# Fitting a helical minibinder to the strands of NapD

A face built from β-strands poses a mixed chemical problem. Its hydrophobic side chains need covering, while the charges and backbone groups among them need polar partners if they are to give up water. The target here was such a face on the chaperone NapD from Motilimonas, and the binder was a 64-residue minibinder.

Target sequence: MSEVKEVHISSLVVYTSVEHVAAVAQAIEAMPEAEIYARDDQGKLVVVIENEGKKHILNTVETINQLDHVLNTSLVYHQVEELVSQCEEAQ

Starting binder: SDIEDLIKEFNKLYEEFAKKKPGDERKIRMFSILLQQIKKQKDEEKAIDILAVVIDAMKALIAQ

The predicted pose of the binder on its target:
């Protein structure tokens, strides 16, 4: 019935300690919808989350926030891109 | 302003990264999306902080 698919893209900053930044990065990289695009050795990770729904993004943000040694997560922006679901064209 | 200067630096590094690593299409796309999202952040101090981290990351990738 609904053939329009949306992709939700959120970027966030994950704050951790210098000692744990590599371990937190590994945990985030294990998550299929999250990807790290910038990190420093001072405990900041810039993470992009890509998913089909806003609820899934919020669940992923909360999961990241609950990781060991994560001090804080801060949302940069959330955007929605409409996937051109060309069922006729994709055929 | 400080944020406008950082955006100019980002764009310079973005063009350099895309020229040096053109096969890394996903990073090219995602750095572009990141800048768009940072520009929409209303908290300038947060935007500056994030830009600095991303700029340093791009410099490191270019240096590889």
């Amino acid at each position: 019935m609904s053939e329009v698919k949306e992709v939700h893209i959120s970027s966030l900053v994950v704050y951790t300690s210098v000692e744990h930044v590599a371990a937190v990065a590994q945990a985030i990289e294990a998550m299929p919808e999250a990807e790290i695009y910038a990190r420093d050795d001072q405990g900041k990770l810039v993470v992009v989350i890509e998913n089909e729904g806003k609820k899934h993004i919020l669940n992923t943000v909360e999961t990241i926030n609950q990781l060991d040694h994560v001090l804080n997560t801060s949302l940069v922006y959330h955007q929605v891109e409409e996937l051109v679901s060309q069922c006729e064209e994709a055929q | 302003s400080d944020i406008e200067d950082l955006i100019k630096e980002f764009n310079k590094l973005y063009e350099e990264f895309a020229k040096k690593k053109p096969g890394d299409e996903r990073k090219i796309r995602m750095f572009s999306i990141l800048l768009q999202q940072i520009k929409k952040q209303k908290d300038e101090e947060k935007a500056i902080d994030i830009l600095a981290v991303v700029i340093d990351a791009m410099k490191a990738l270019i240096a590889q």

All structures and outcomes were computed rather than measured, so every statement about binding is a prediction drawn from a modeled interface.

The binder met the target through helix 2, helix 3 and the loop between them. Each candidate was made from the baseline, the best design up to that point, and compared with it. Replacements always refer to the binder.

## L34I

Binder L34, in helix 2, packed against target Y37, V46 and V48. With isoleucine there, the candidate ranked worse. I34 retained only V48, suggesting that a side chain branched next to the backbone covered this hydrophobic patch less well.

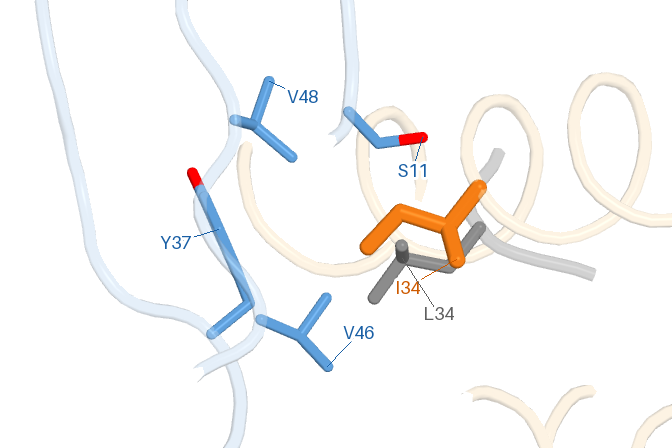
L34I near target S11, Y37, V46 and V48, with the old side chain gray, the new one orange and target residues blue. Only one of the repeated predictions is pictured each time, with dashes for its possible hydrogen bonds; a bond that most other predictions lack is treated as absent in the text.

## I38L

Binder I38, also in helix 2, only grazed target V76. Leucine made the design far less likely to bind, by the model. L38 grazed V76 too, but binder Q37 lost its hydrogen bond to the backbone of target S11. The effect may have been indirect, through the positioning of neighboring residues.

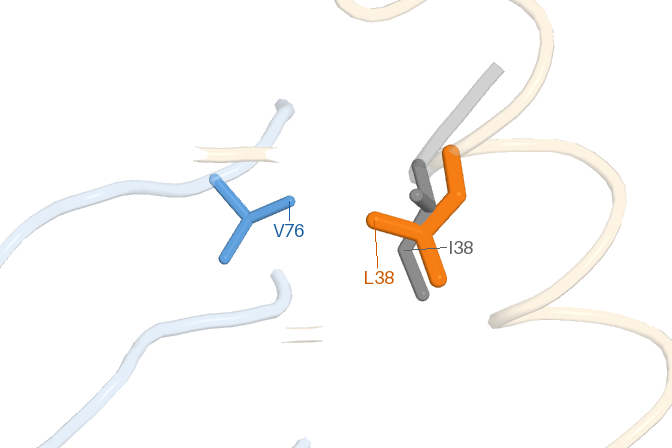
I38L beside target V76.

## L34F, K40L and Q41L

Binder L34 covered the hydrophobic patch, K40 lay against target Y77, and the loop residue Q41 hydrogen-bonded to the backbone of target V76. The candidate ranked far worse. The model could not place it reliably on the target. Crowding by phenylalanine and loss of the loop's hydrogen bond were plausible but inseparable causes.

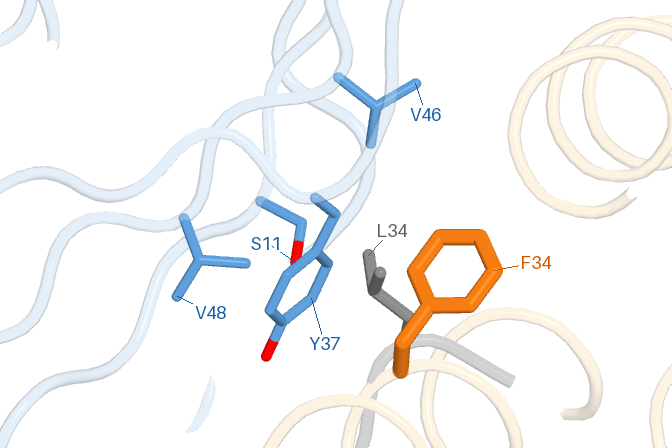
L34F with target S11, Y37, V46 and V48.

## D49E

Binder D49, in helix 3, formed a salt bridge with target K44. Glutamate ranked better, and this candidate became the baseline. E49 kept the salt bridge, packed against K44 and added a hydrogen bond to target Y15. The extra methylene probably let the same charge reach both partners.

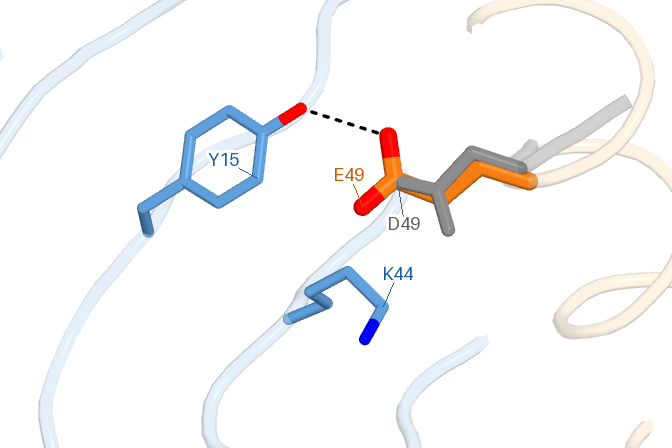
D49E with target Y15 and K44.

## F31L, Q41Y and K46V

Binder F31 rested on target Y37, and Q41 bonded to the V76 backbone. Binder K46, in helix 3, hydrogen-bonded to target S74 and the backbone of L75. By the model, this combination was much less likely to bind.

L31 scarcely reached Y37, Y41 offered V76 only packing, and the valine at binder position 46 found no steady partner. Binder L34 and Q37 also lost contacts. New packing elsewhere apparently could not compensate, although no single replacement could be blamed.

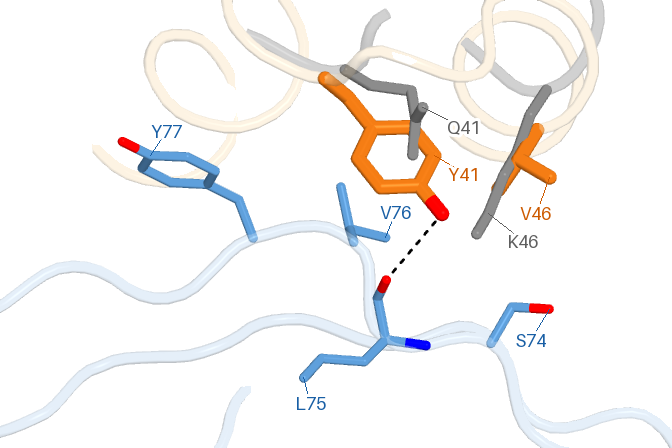
Q41Y and K46V with target S74, L75, V76 and Y77.

## R29E, L34H and Q37M

In the baseline, binder R29 formed salt bridges with target E50 and E81, and L34 covered the hydrophobic patch. Binder Q37 hydrogen-bonded to the backbones of target I9 and S11 and to the side chains of S11 and Q79, while packing against Y77 and Q79.

The candidate ranked far worse, with no dependable binding geometry. It had put an acid opposite acids, a polar ring on a hydrophobic patch and a nonpolar chain among polar partners. Any of these could have contributed.

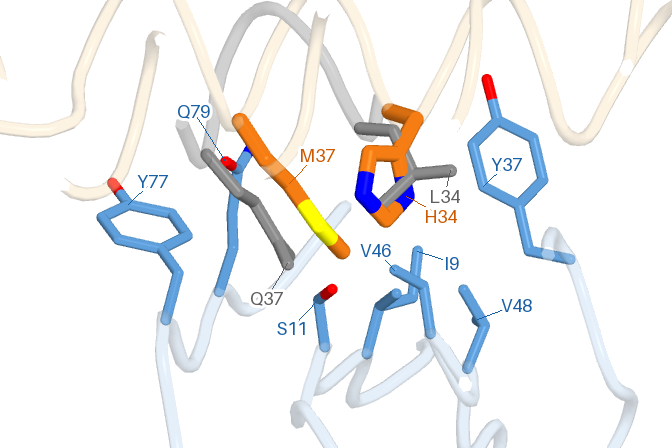
Q37M and L34H with target I9, S11, Y37, V46, V48, Y77 and Q79.

## Q37S

Serine next replaced the glutamine that linked target I9, S11, Y77 and Q79. The ranking became far worse. S37 still hydrogen-bonded to S11 and Q79 and touched Y77, but it lost the backbone bonds and the packing against Q79. It was probably too small to fill the site.

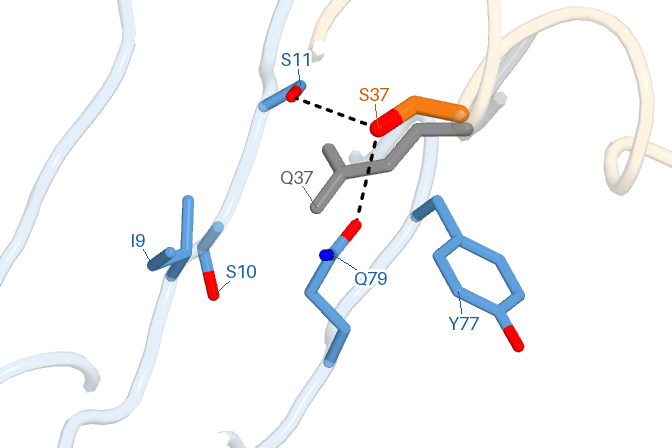
Q37S with target I9, S10, S11, Y77 and Q79.

## Q37V

Valine was substituted for the same hydrogen-bonding glutamine. The model judged binding far less likely and settled on no reliable arrangement. A short, branched hydrocarbon presumably left target S11 and Q79 without a polar partner.

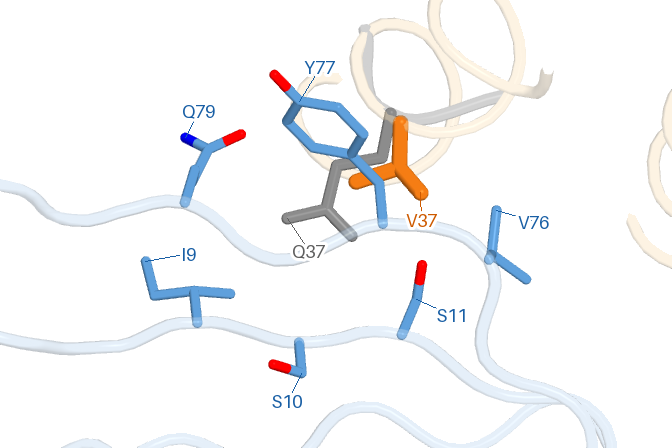
Q37V, laid onto the earlier design's pose, with target I9, S11, Y77 and Q79.

## I38K

Binder I38, with its marginal contact to target V76, was changed to lysine. This candidate ranked far worse and could not be docked with confidence. So small a contact did not explain the result, though isoleucine may have supported the binder's own packing.

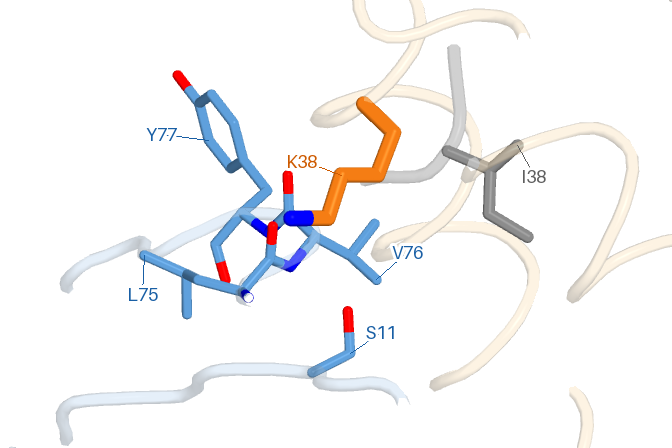
I38K, laid onto the earlier design's pose, with target S11, L75, V76 and Y77.

## V53Y

Binder V53, in helix 3, nestled against target A38, R39, D40, K44 and V46. Tyrosine left the design much less likely to bind, by the model. Y53 hydrogen-bonded to D40 and K44 but no longer touched A38, R39 or V46. Binder K46 also lost its bond to target L75, and binder V54 its contact with target V46. The large ring may have displaced the helix.

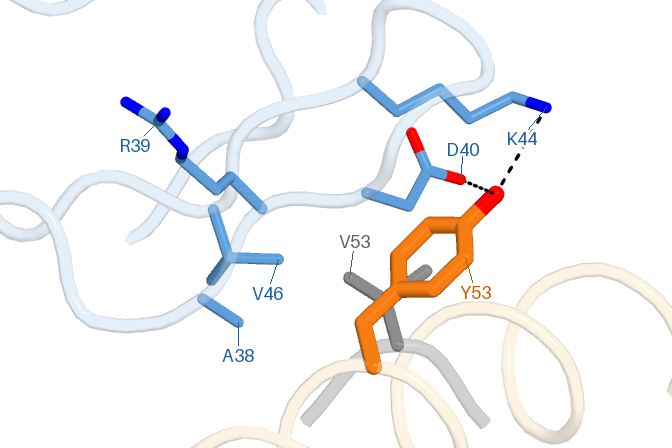
V53Y with target A38, R39, D40, K44 and V46.

## Q41S

Binder Q41 tied the loop to the backbone of target V76. With serine, the design ranked worse. S41 hardly touched V76, probably for lack of reach. Some packing appeared elsewhere, but binder R26 and R29 lost salt bridges to target E50 and E81, respectively, and binder K46 lost its bond to L75.

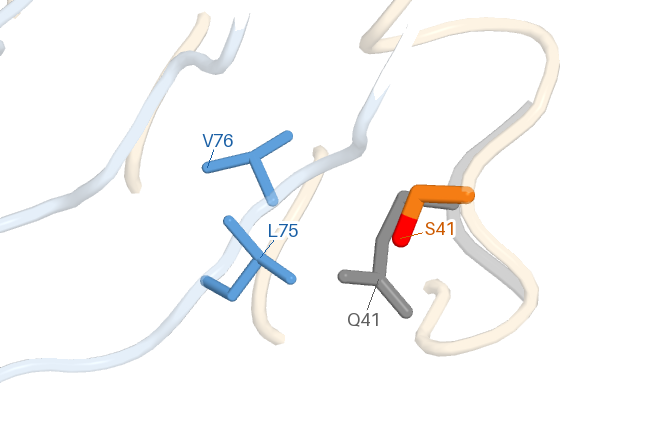
Q41S with target L75 and V76.

## K27L, R29Y and Q37N

Binder K27 only brushed target Y37, R29 paired with target E50 and E81, and Q37 occupied the site around target S11. Together these replacements ranked far worse, and the complex was too uncertain to read contacts from. Removing positive charge and shortening the amide could both have mattered.

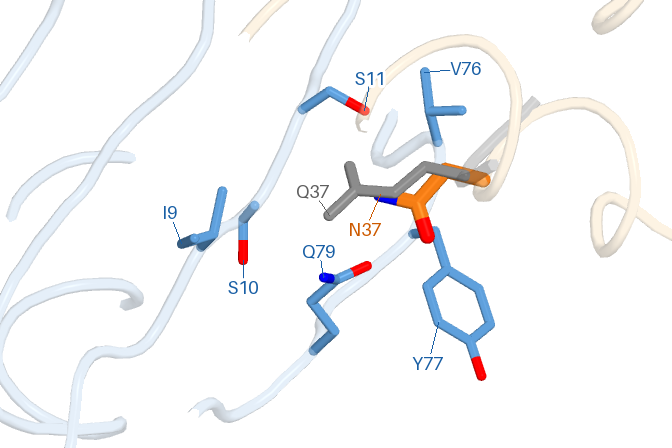
Q37N, laid onto the earlier design's pose, with target I9, S11, Y77 and Q79.

## Q37E

Glutamate preserved the shape of binder Q37, whose amide bonded to target I9, S11 and Q79. Predicted binding became far less likely, and no trustworthy placement emerged. Glutamine can donate hydrogen bonds, whereas a carboxylate only accepts them, so the site probably needed a donor or could not tolerate the charge.

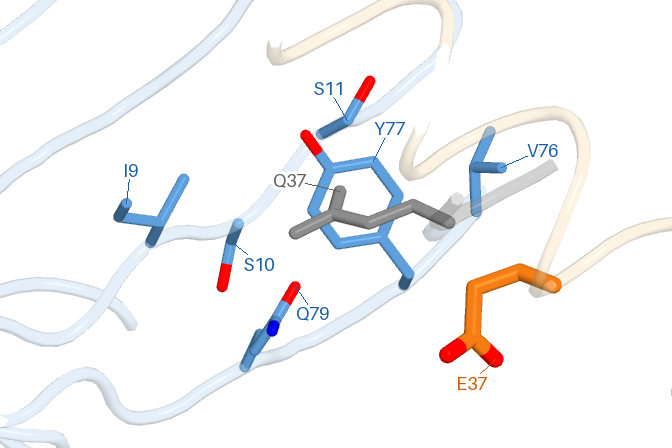
Q37E with target I9, S11, Y77 and Q79.

## L34F, Q37E and K46A

These replacements altered binder L34 on the hydrophobic patch, Q37 beside target S11, and K46 at target S74 and L75. The candidate ranked far worse and lacked a credible position on the target. Q37E had done as much alone, so little could be learned about the other replacements.

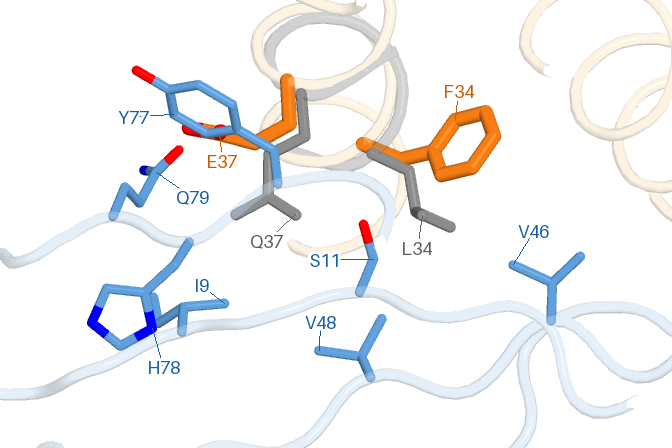
Q37E and L34F, laid onto the earlier design's pose, with target I9, S11, V46, V48, Y77 and Q79.

## F31Y

Binder F31, in helix 2, packed against target Y37. Tyrosine made the design more likely to bind, by the model, and joined E49 in the baseline. Y31 kept the packing and added a hydrogen bond to the Y37 backbone. The hydroxyl apparently supplied a polar partner without sacrificing the ring's fit.

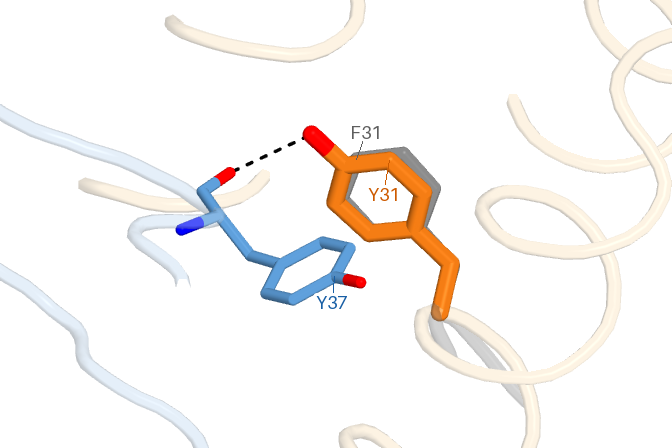
F31Y beside target Y37.

## Q41T

Threonine replaced the loop glutamine that bonded to the backbone of target V76. It ranked worse than the baseline. T41 only skimmed V76 and Y77. Like serine, it seemed too short to make the hydrogen bond.

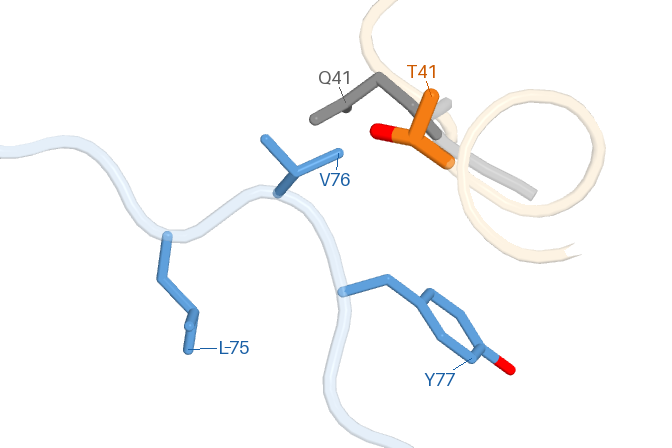
Q41T with target L75, V76 and Y77.

## Q37H, I50V and V53L

Binder Q37 bonded to target I9, S11 and Q79. In helix 3, I50 packed against target V13 and V76, and V53 against A38, R39, D40, K44 and V46. The combination ranked better and became the baseline.

H37 gave up the backbone bonds but hydrogen-bonded to S11 and Q79 and packed against I9, S11, Y77 and Q79. Its ring may have combined bulk with a suitable donor. V50 exchanged target V13 for V46 while keeping V76, and L53 retained target D40, K44 and V46. Binder V54 lost its contacts with target A38 and V46. None of the replacements was tested alone, so the gain belonged to the set.

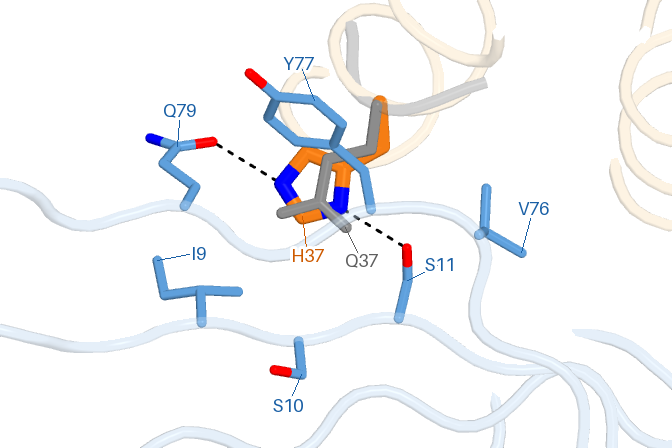
Q37H with target I9, S10, S11, V76, Y77 and Q79.

## The resulting design

The best design carried F31Y, Q37H, D49E, I50V and V53L. It ranked far better than the starting binder, and its interface was predicted with confidence.

Final binder: SDIEDLIKEFNKLYEEFAKKKPGDERKIRMYSILLQHIKKQKDEEKAIEVLALVIDAMKALIAQ

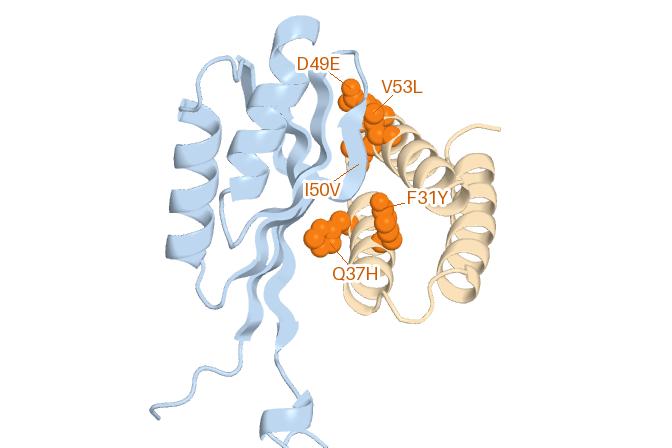
The final complex, with the target pale blue, the binder pale orange and side chains that differ from the start as orange spheres.

## What this target wants

The predictions favor a hydrophobic center, with binder L34 on target Y37 and V48, flanked by binder M30, I33 and A57. Tyrosine at binder position 31 adds a backbone hydrogen bond to that packing. Positions 50 and 53 suit aliphatic side chains, with valine and leucine favored in combination with H37.

Binder position 37 appears to need a sizable hydrogen-bond donor facing target S11 and Q79, such as glutamine or, in that combination, histidine. Around the center, the model favors long polar side chains: binder Q41 for the target V76 backbone, K46 for target S74 and L75, and E49 for target Y15 and K44. Binder R26 and R29 complement target E35, E50 and E81.

The predictions argue against small or acidic residues at binder position 37, short ones at 41, isoleucine at 34 and tyrosine at 53. They also favor keeping binder I38, which tolerated neither leucine nor lysine despite making almost no contact with the target.